A tyrosine on a loop of archaeal Endonuclease III, a DNA repair enzyme, stands out in the site occupied by this 67-residue minibinder. Nearby, the target's helices offer a mix of nonpolar and charged side chains.

Target sequence: MKKERKLREVIALLKDEYGEHHYTARVDPLDILVETILSQNTTDKNSSRAFNNLKKKFPKWEILLKTDPRAIQKAIRSGGLPGIKARRIKHVLQDIKRRRGKLELDFLKGMPADEAMEFLQSIKGIGPKTASVLLIFRFNKPMMPLDTHNLRVAKRLGIIPAGMSPEKAHELMNRMVPDEEKKSLHMNFILHGRKICTARNPKCNLCVLNRLCDYYRNLR

Starting binder: SLDELVDYLQEKGLSPAEIMQIVLEYLESSGGFLSFINFLFDDDDDDDDDSEEDFVHLLAKIYGIKV

Here is the predicted structure of the unmutated complex.
């Protein structure tokens, strides 16, 4: 009860400070997967250029599946590791088409979040961060992954026990936070963690949560 | 540019959350959306992303984060 009440007040205060977040991406979800592969082991500028070149040459990803890998490698050379990345891109797209019969991800829209995470992570090369980004921001799934900001802020507040593993903390927070609040709280913990509750030198005197915060109470 | 877009939206009285939504939509169409989302999730000192200074400036402009 005490932690659930504190959490409800935290949600409200952060919403007043940083707002509600309802953004949903409209891009083809396959674009997110392809761009993620291209972003590996390179700079953002290089991967963005590689993705733009590839998308320009292959506006429909089905065409890429029928294309000689060397043409794909040439289009993405600016992103580095074109041989490896071309194979990973084809593998991801082929796996989706083989398992679903179509090169689409729209079926994820009706899939429960846990099942959708399992599907995406079962594709070699797709990790939990990429899967979470896709499900939260493209498919608007009620998911709250605990990144370093979420973990730090929730632990400092005393909502999550300091010694709790990231896996257990994830389960606890997703159980406690109402589905409709998950996206906004996830984002607001990130914003608060960057603005106020920073890893070093948190600005606790300016923190709207300081009266609810175990960390701040123990500093006094 | 994003700076000019944010200035315009602030002049129109949009809230930081409203501005963030429009910025995300802009990045989605113009490029950099994935980089920005990944920047938001990354807290540690591993700053191997060439776009980080631009994103720090963007957040500071919208939300007053880190001056």
């Amino acid at each position: 009860m005490k932690k659930e009440r504190k959490l409800r007040e935290v949600i409200a205060l952060l919403k007043d400070e940083y707002g509600e977040h309802h953004y949903t991406a409209r891009v083809d979800p396959l674009d997110i997967l392809v761009e993620t592969i291209l972003s590996q082991n390179t700079t953002d500028k290089n991967s963005s250029r590689a993705f733009n070149n590839l998308k320009k040459k292959f506006p429909k990803w089905e065409i890429l599946l029928k294309t000689d890998p060397r043409a794909i490698q040439k289009a993405i050379r600016s992103g580095g590791l074109p041989g490896i990345k071309a194979r990973r891109i084809k593998h991801v797209l082929q796996d989706i088409k083989r398992r679903r019969g179509k090169l689409e991800l729209d079926f994820l829209k009706g899939m429960p979040a846990d099942e959708a995470m399992e599907f995406l992570q079962s594709i070699k090369g797709i990790g939990p961060k990429t899967a979470s980004v896709l499900l939260i921001f493209r498919f608007n799934k009620p998911m709250m992954p605990l990144d370093t900001h979420n973990l730090r802020v929730a632990k400092r507040l005393g909502i999550i026990p300091a010694g709790m593993s990231p896996e257990k903390a994830h389960e606890l927070m997703n159980r406690m936070v109402p589905d409709e609040e998950k996206k906004s709280l996830h984002m607001n913990f990130i914003l608060h963690g960057r603005k106020i509750c920073t890893a070093r030198n948190p600005k606790c005197n300016l923190c709207v949560l300081n009266r609810l915060c175990d960390y701040y109470r123990n500093l006094r | 540019s994003l700076d000019e877009l944010v200035d315009y939206l602030q002049e129109k009285g949009l809230s930081p959350a409203e501005i963030m939504q429009i910025v995300l939509e802009y990045l989605e169409s113009s490029g950099g959306f994935l980089s920005f989302i990944n920047f938001l999730f990354d807290d540690d000192d591993d700053d191997d992303d060439d776009s980080e200074e631009d994103f720090v400036h963007l957040l500071a402009k919208i939300y007053g984060i880190k001056v």

All structures and effects on binding here are computed predictions, not measurements.

At the start, binder helix 2 lies against that tyrosine, Y23. Helix 3 runs from the target's E35 past F137 to R194, an acidic loop follows, and helix 4 reaches the target's Y18 and L191. Each step mutates the running best, which is replaced only when a variant ranks higher.

Problem: What do L24->F in helix 2 and L34->V in helix 3 do to the starting binder?

Solution: The design ranks higher, and both mutations carry forward. F24 keeps leucine's contact with target Y23 and also reaches M187, while V34 adds target I32 to E35 and T36. Broader nonpolar packing may explain the gain, though neither mutation is tested alone.

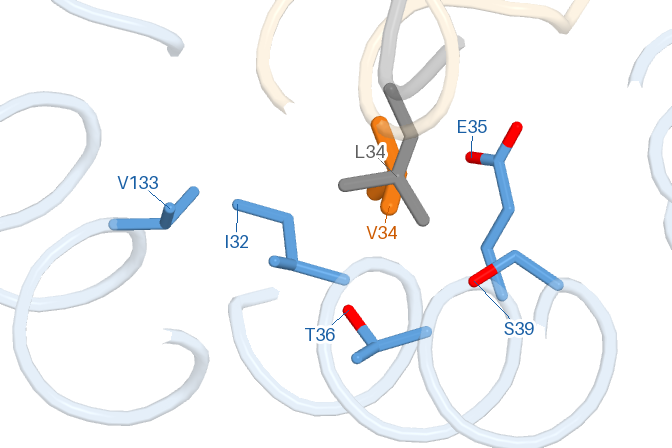
L34->V beside target I32, E35 and T36, with the old side chain gray, the new one orange and target residues blue. These views use one predicted model apiece and draw its polar contacts as dashes; the discussion ignores those that don't recur across predictions.

Problem: How do V34->K, S35->D and F39->D, all in helix 3, fare?

Solution: Predicted affinity falls sharply, and the binder cannot be placed reliably. Plausibly, lysine is unwelcome beside target I32, D35 repels target D44 where serine made a hydrogen bond, and D39 gives up a ring that lay against target R194.

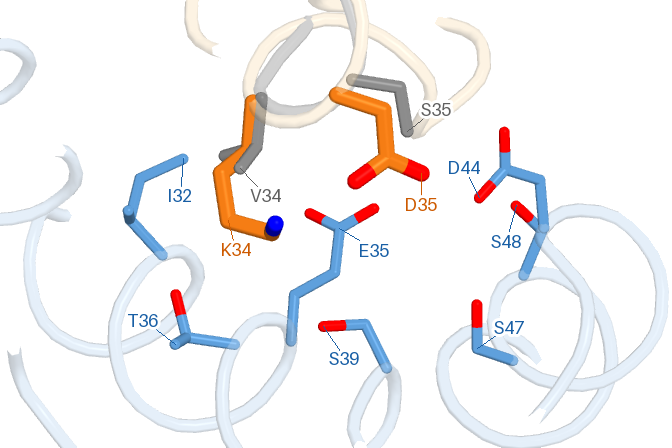
V34->K and S35->D, with target I32, E35 and D44.

Problem: What follows from E28->K in helix 2 and F41->W in helix 3?

Solution: This variant ranks far lower. K28 loses glutamate's hydrogen bonds to target Y23 and the backbone of R26 and V27, probably because lysine's side chain cannot accept them. W41 gains contact with target S132 and I136 and a hydrogen bond to H186, so added contacts need not mean a better design.

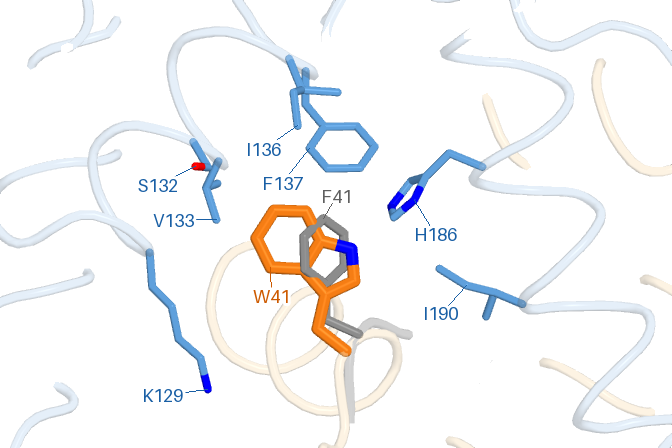
F41->W among target S132, I136, F137 and H186.

Problem: Where do E28->F, G32->R in the loop before helix 3, and D54->Q in helix 4 lead?

Solution: They are expected to reduce affinity. The binder shifts, and F28 merely rests on target A25, without glutamate's hydrogen bonds. R32 loses glycine's backbone bonds to target E35 and S48, while position 54 has little contact to lose. The missing bonds are a likely cost.

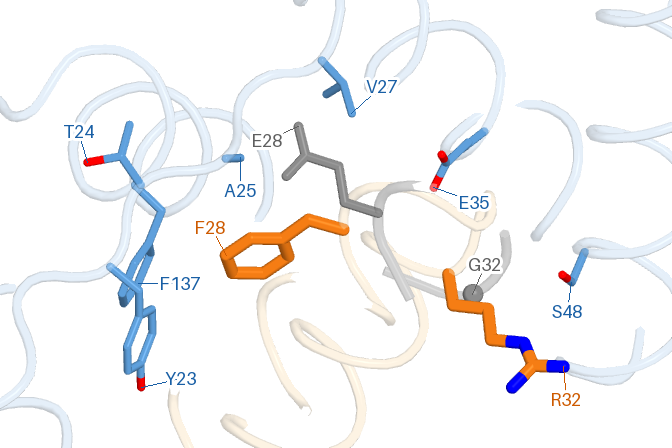
E28->F and G32->R near target Y23, A25, E35 and S48.

Problem: What happens with F41->M, together with D42->S and S51->E in the acidic loop?

Solution: Predicted affinity rises, and all three join the running best. Flexible M41 leaves target V133, F137 and H186 for K129 and D147. Where aspartate only grazed the target, S42 hydrogen-bonds to R194 through its side chain and to H149 and R194 through its backbone. Binder L40 also gains a backbone bond to R194, and E51 stays against target D44. The new polar network may drive the gain.

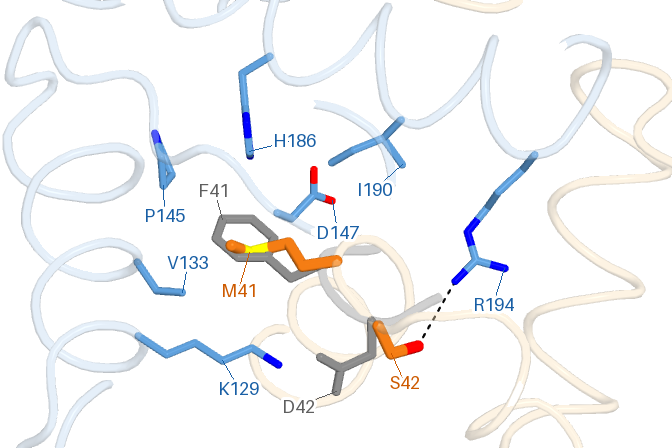
F41->M and D42->S, with target K129, D147 and R194.

Problem: How does the binder respond to M41->F, S42->D and E51->I?

Solution: It ranks lower. Restoring phenylalanine and aspartate undoes the hydrogen bonds from positions 40 and 42, while I51 still touches target D44. This suggests that good bonding geometry at target R194 matters more than an opposite charge nearby.

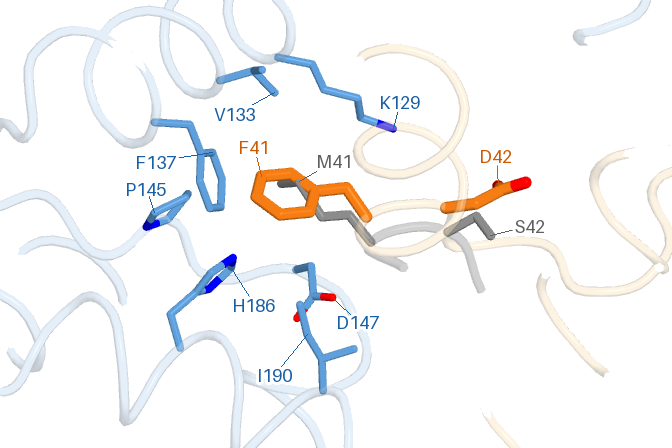
M41->F and S42->D, with target K129, V133, F137 and H186.

Problem: What is the effect of F24->M, D43->E in the acidic loop and Y63->F in helix 4?

Solution: The rank hardly moves, so none is kept. M24 holds target Y23 but loses M187, E43 still meets target T148, and F63 preserves tyrosine's contacts. Each replacement seems able to do much the same job.

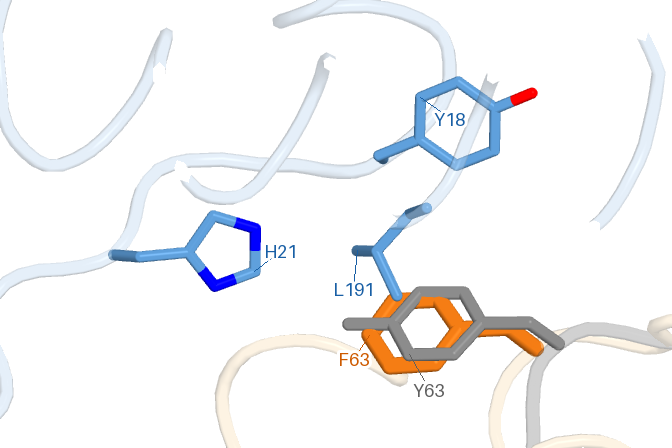
Y63->F beside target Y18, H21 and L191.

Problem: What about Q21->S in helix 2 with G32->L?

Solution: Predicted affinity is about level. The shorter S21 nearly lets go of target Y23. L32 trades a backbone hydrogen bond to target E35 for contact with S48, and binder V34 takes up a bond to E35, perhaps compensating.

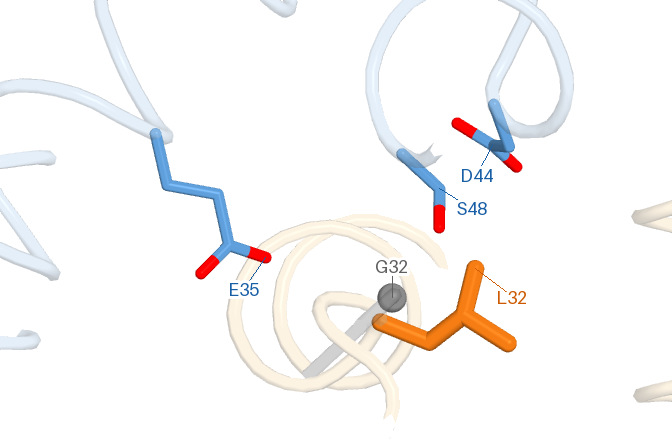
G32->L near target E35, D44 and S48.

Problem: How do F24->Y, the loop mutation G31->Q and L40->W in helix 3 turn out?

Solution: The result is expected to be a weaker binder. On the target, Y24 gains a hydrogen bond to H21, Q31 meets E35 and S48, and W40 spreads over F137, M187, I190 and L191. Yet the binder shifts, losing the bond from position 40 to target R194 and some helix 2 contacts. The added bulk may displace it.

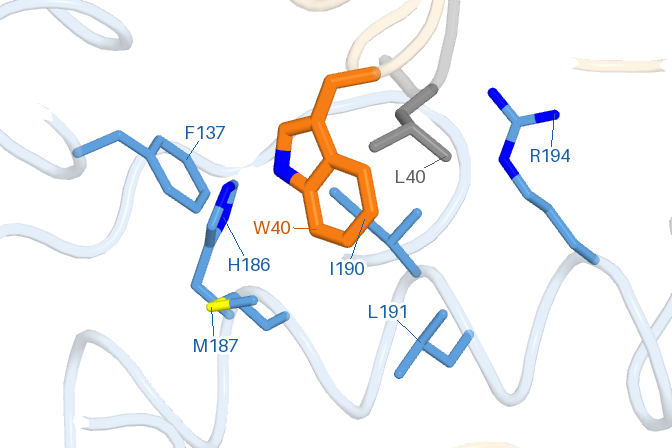
L40->W among target F137, M187, I190 and R194.

Problem: What comes of Y8->R in helix 1 with Q21->S?

Solution: The design ranks about the same. Position 8 has no lasting contact in either form, and S21 again withdraws from target Y23, suggesting that glutamine's contact is dispensable.

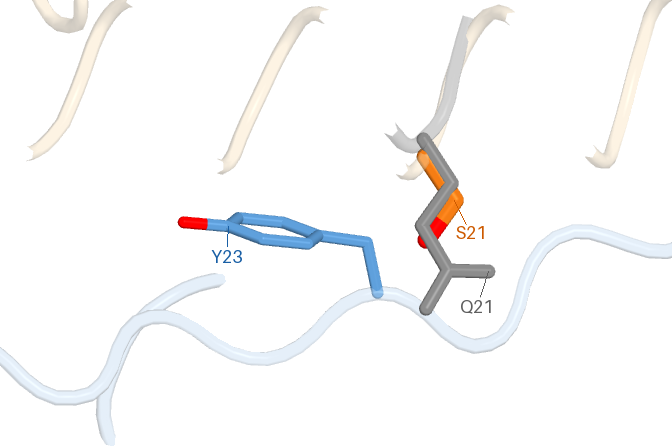
Q21->S beside target Y23.

Problem: What do A17->M in helix 2 and G31->A bring?

Solution: They are expected to reduce affinity greatly, and no dependable bound arrangement emerges. A17 sat against target G19, where methionine may not fit. G31 scarcely met the target, but its loop may need glycine's backbone freedom. Either mutation could be responsible.

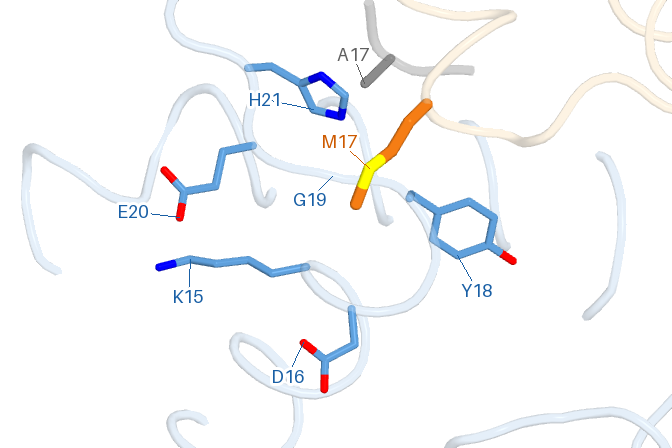
A17->M near target Y18, G19 and E20.

Problem: How does L9->A in helix 1 fare alongside Q21->S and F24->M?

Solution: This set is expected to enhance affinity and becomes the running best. M24 keeps target Y23 and exchanges M187 for F137. Binder P16 now meets target Y18, and A17 forms a backbone-to-backbone hydrogen bond with it. A9 has no stable target contact and S21 very little. Helix 2 may settle differently, but no single mutation can take the credit.

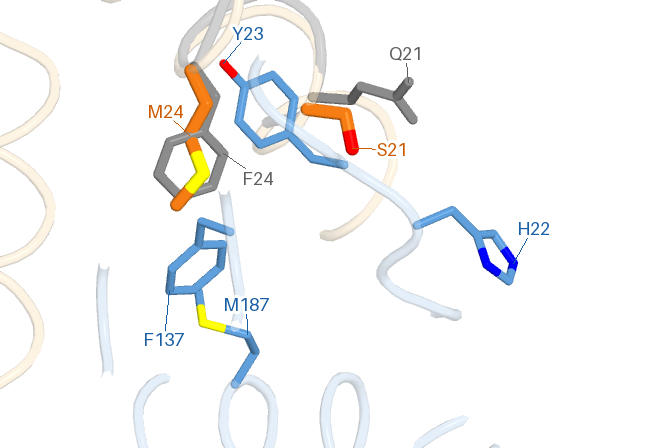
F24->M and Q21->S, with target Y23, F137 and M187.

Problem: What do D43->E and Y63->F do on this background?

Solution: Predicted affinity falls. In the running best, D43 now hydrogen-bonds to target T148, and Y63 to the backbone of target L191. Both bonds vanish, as does the one between binder A17 and target Y18. These mutations may have been tolerated earlier because those bonds were not there to lose.

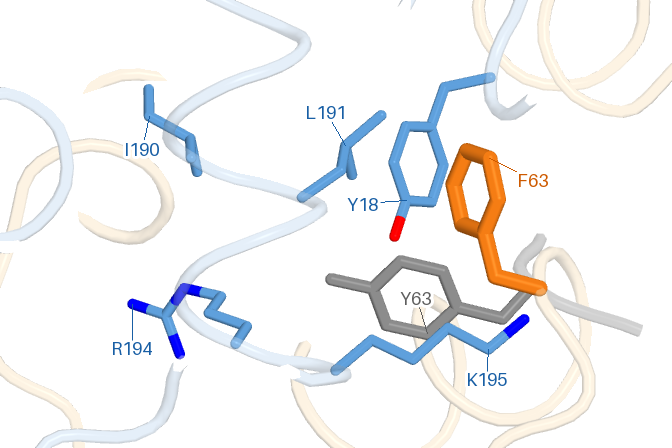
Y63->F beside target Y18, L191 and K195.

Problem: And if Y63->F comes with S30->N at the end of helix 2?

Solution: The rank is essentially unchanged. N30 loses a backbone bond to target N52, and F63 lies against target L191, R194 and K195 without the hydroxyl's bond. This points, tentatively, to D43->E as the larger cost in the previous step.

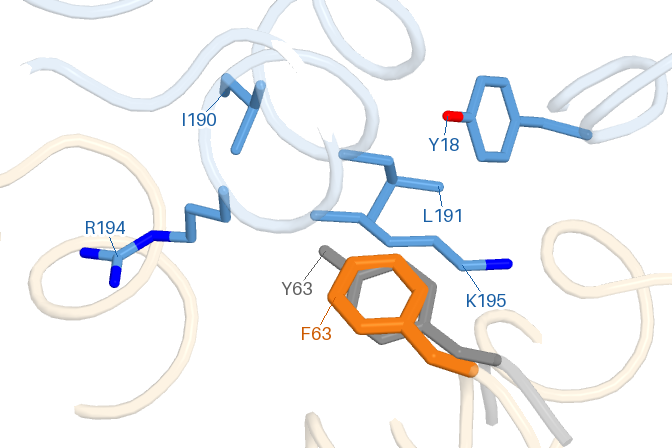
Y63->F with target L191, R194 and K195.

Problem: Where do G31->E, D43->N and D54->E leave the design?

Solution: It ranks far lower, with no trustworthy placement to inspect. E31 may restrict the loop or repel target E35, and N43 may disturb the bond to target T148. Position 54 had no persistent contact.

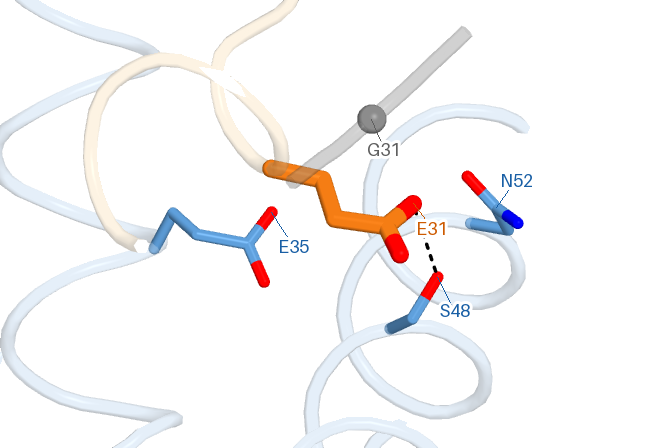
G31->E near target E35, S48 and N52.

Problem: What results from V34->W, E52->S in the acidic loop and Y63->E?

Solution: Predicted affinity barely changes. W34 keeps target E35 and swaps I32 and T36 for V133, while position 52 stays off the interface. E63 loses target Y18 but remains beside K195, whose positive charge may compensate.

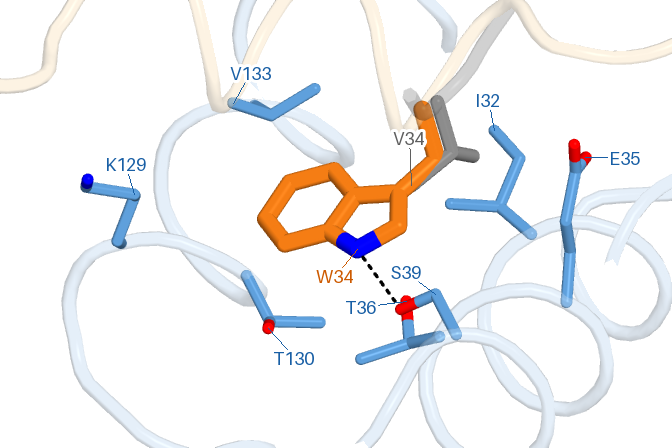
V34->W among target I32, E35, T36 and V133.

Problem: How do P16->V and E28->Y in helix 2 combine with F33->Y in helix 3?

Solution: The variant is expected to be a much weaker binder. V16 stays on target Y18, but Y28 loses glutamate's hydrogen bonds, and Y33 keeps target Y23 while leaving A25 and I32. Losing E28 is again a likely cause, though it is never changed alone.

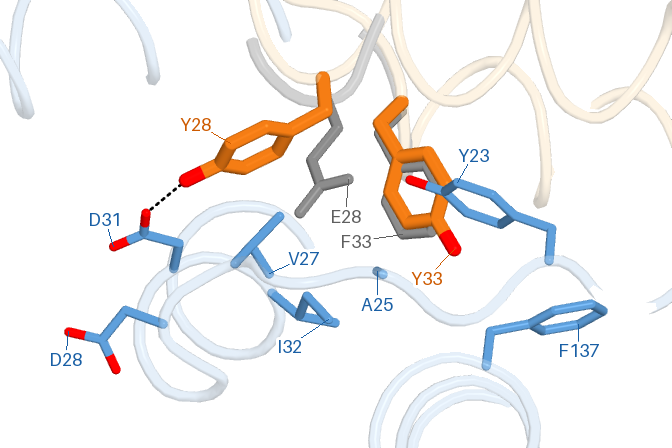
E28->Y and F33->Y, with target Y23, A25, V27 and I32.

Problem: What happens with E18->Q and S30->N, both in helix 2?

Solution: The design ranks level with the running best and is not kept. Position 18 makes no consistent contact, and N30 again gives up the bond to target N52, apparently at little cost.

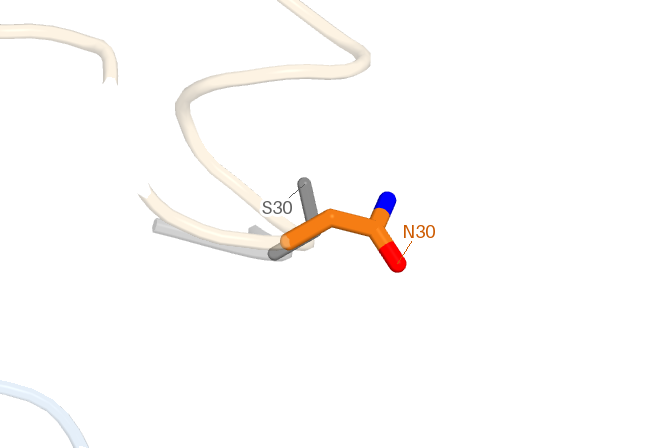
S30->N, with no target residue close enough to draw.

The overall best design carries L9->A, Q21->S, L24->M, L34->V, F41->M, D42->S and S51->E. It ranks far higher than the start, and its interface is predicted with confidence.

Final binder: SLDELVDYAQEKGLSPAEIMSIVMEYLESSGGFVSFINFLMSDDDDDDDDEEEDFVHLLAKIYGIKV

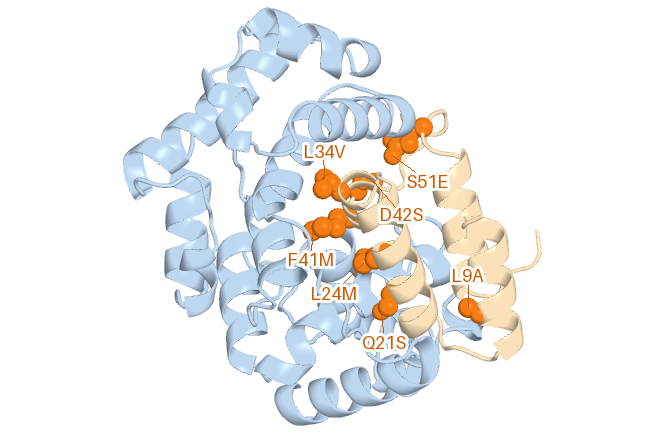
The final complex, with the target pale blue, the binder pale orange and side chains that differ from the start as orange spheres.

The predictions favor a binder with polar anchors on either side of a nonpolar middle. One anchor is glutamate at 28, accepting hydrogen bonds from target Y23 and the backbone of R26 and V27. The other is the stretch from 39 to 43, where methionine at 41 and serine at 42 together accompany bonds to target H149 and R194, and aspartate at 43 bonds to T148.

Between them, the favored designs place methionine or phenylalanine at 24, phenylalanine at 33, valine at 34 and isoleucine at 37 over target Y23, I32, V133 and F137. A small alanine at 17 lies close to target Y18 and G19. Binder positions 21, 30 and 63 appear more forgiving, and 34 can also take tryptophan.

The predictions argue against replacing binder E28 or G31, enlarging A17 or L40, or loading the contact face of helix 3 with charges. Because these mutations all come in combinations, each warning remains an inference.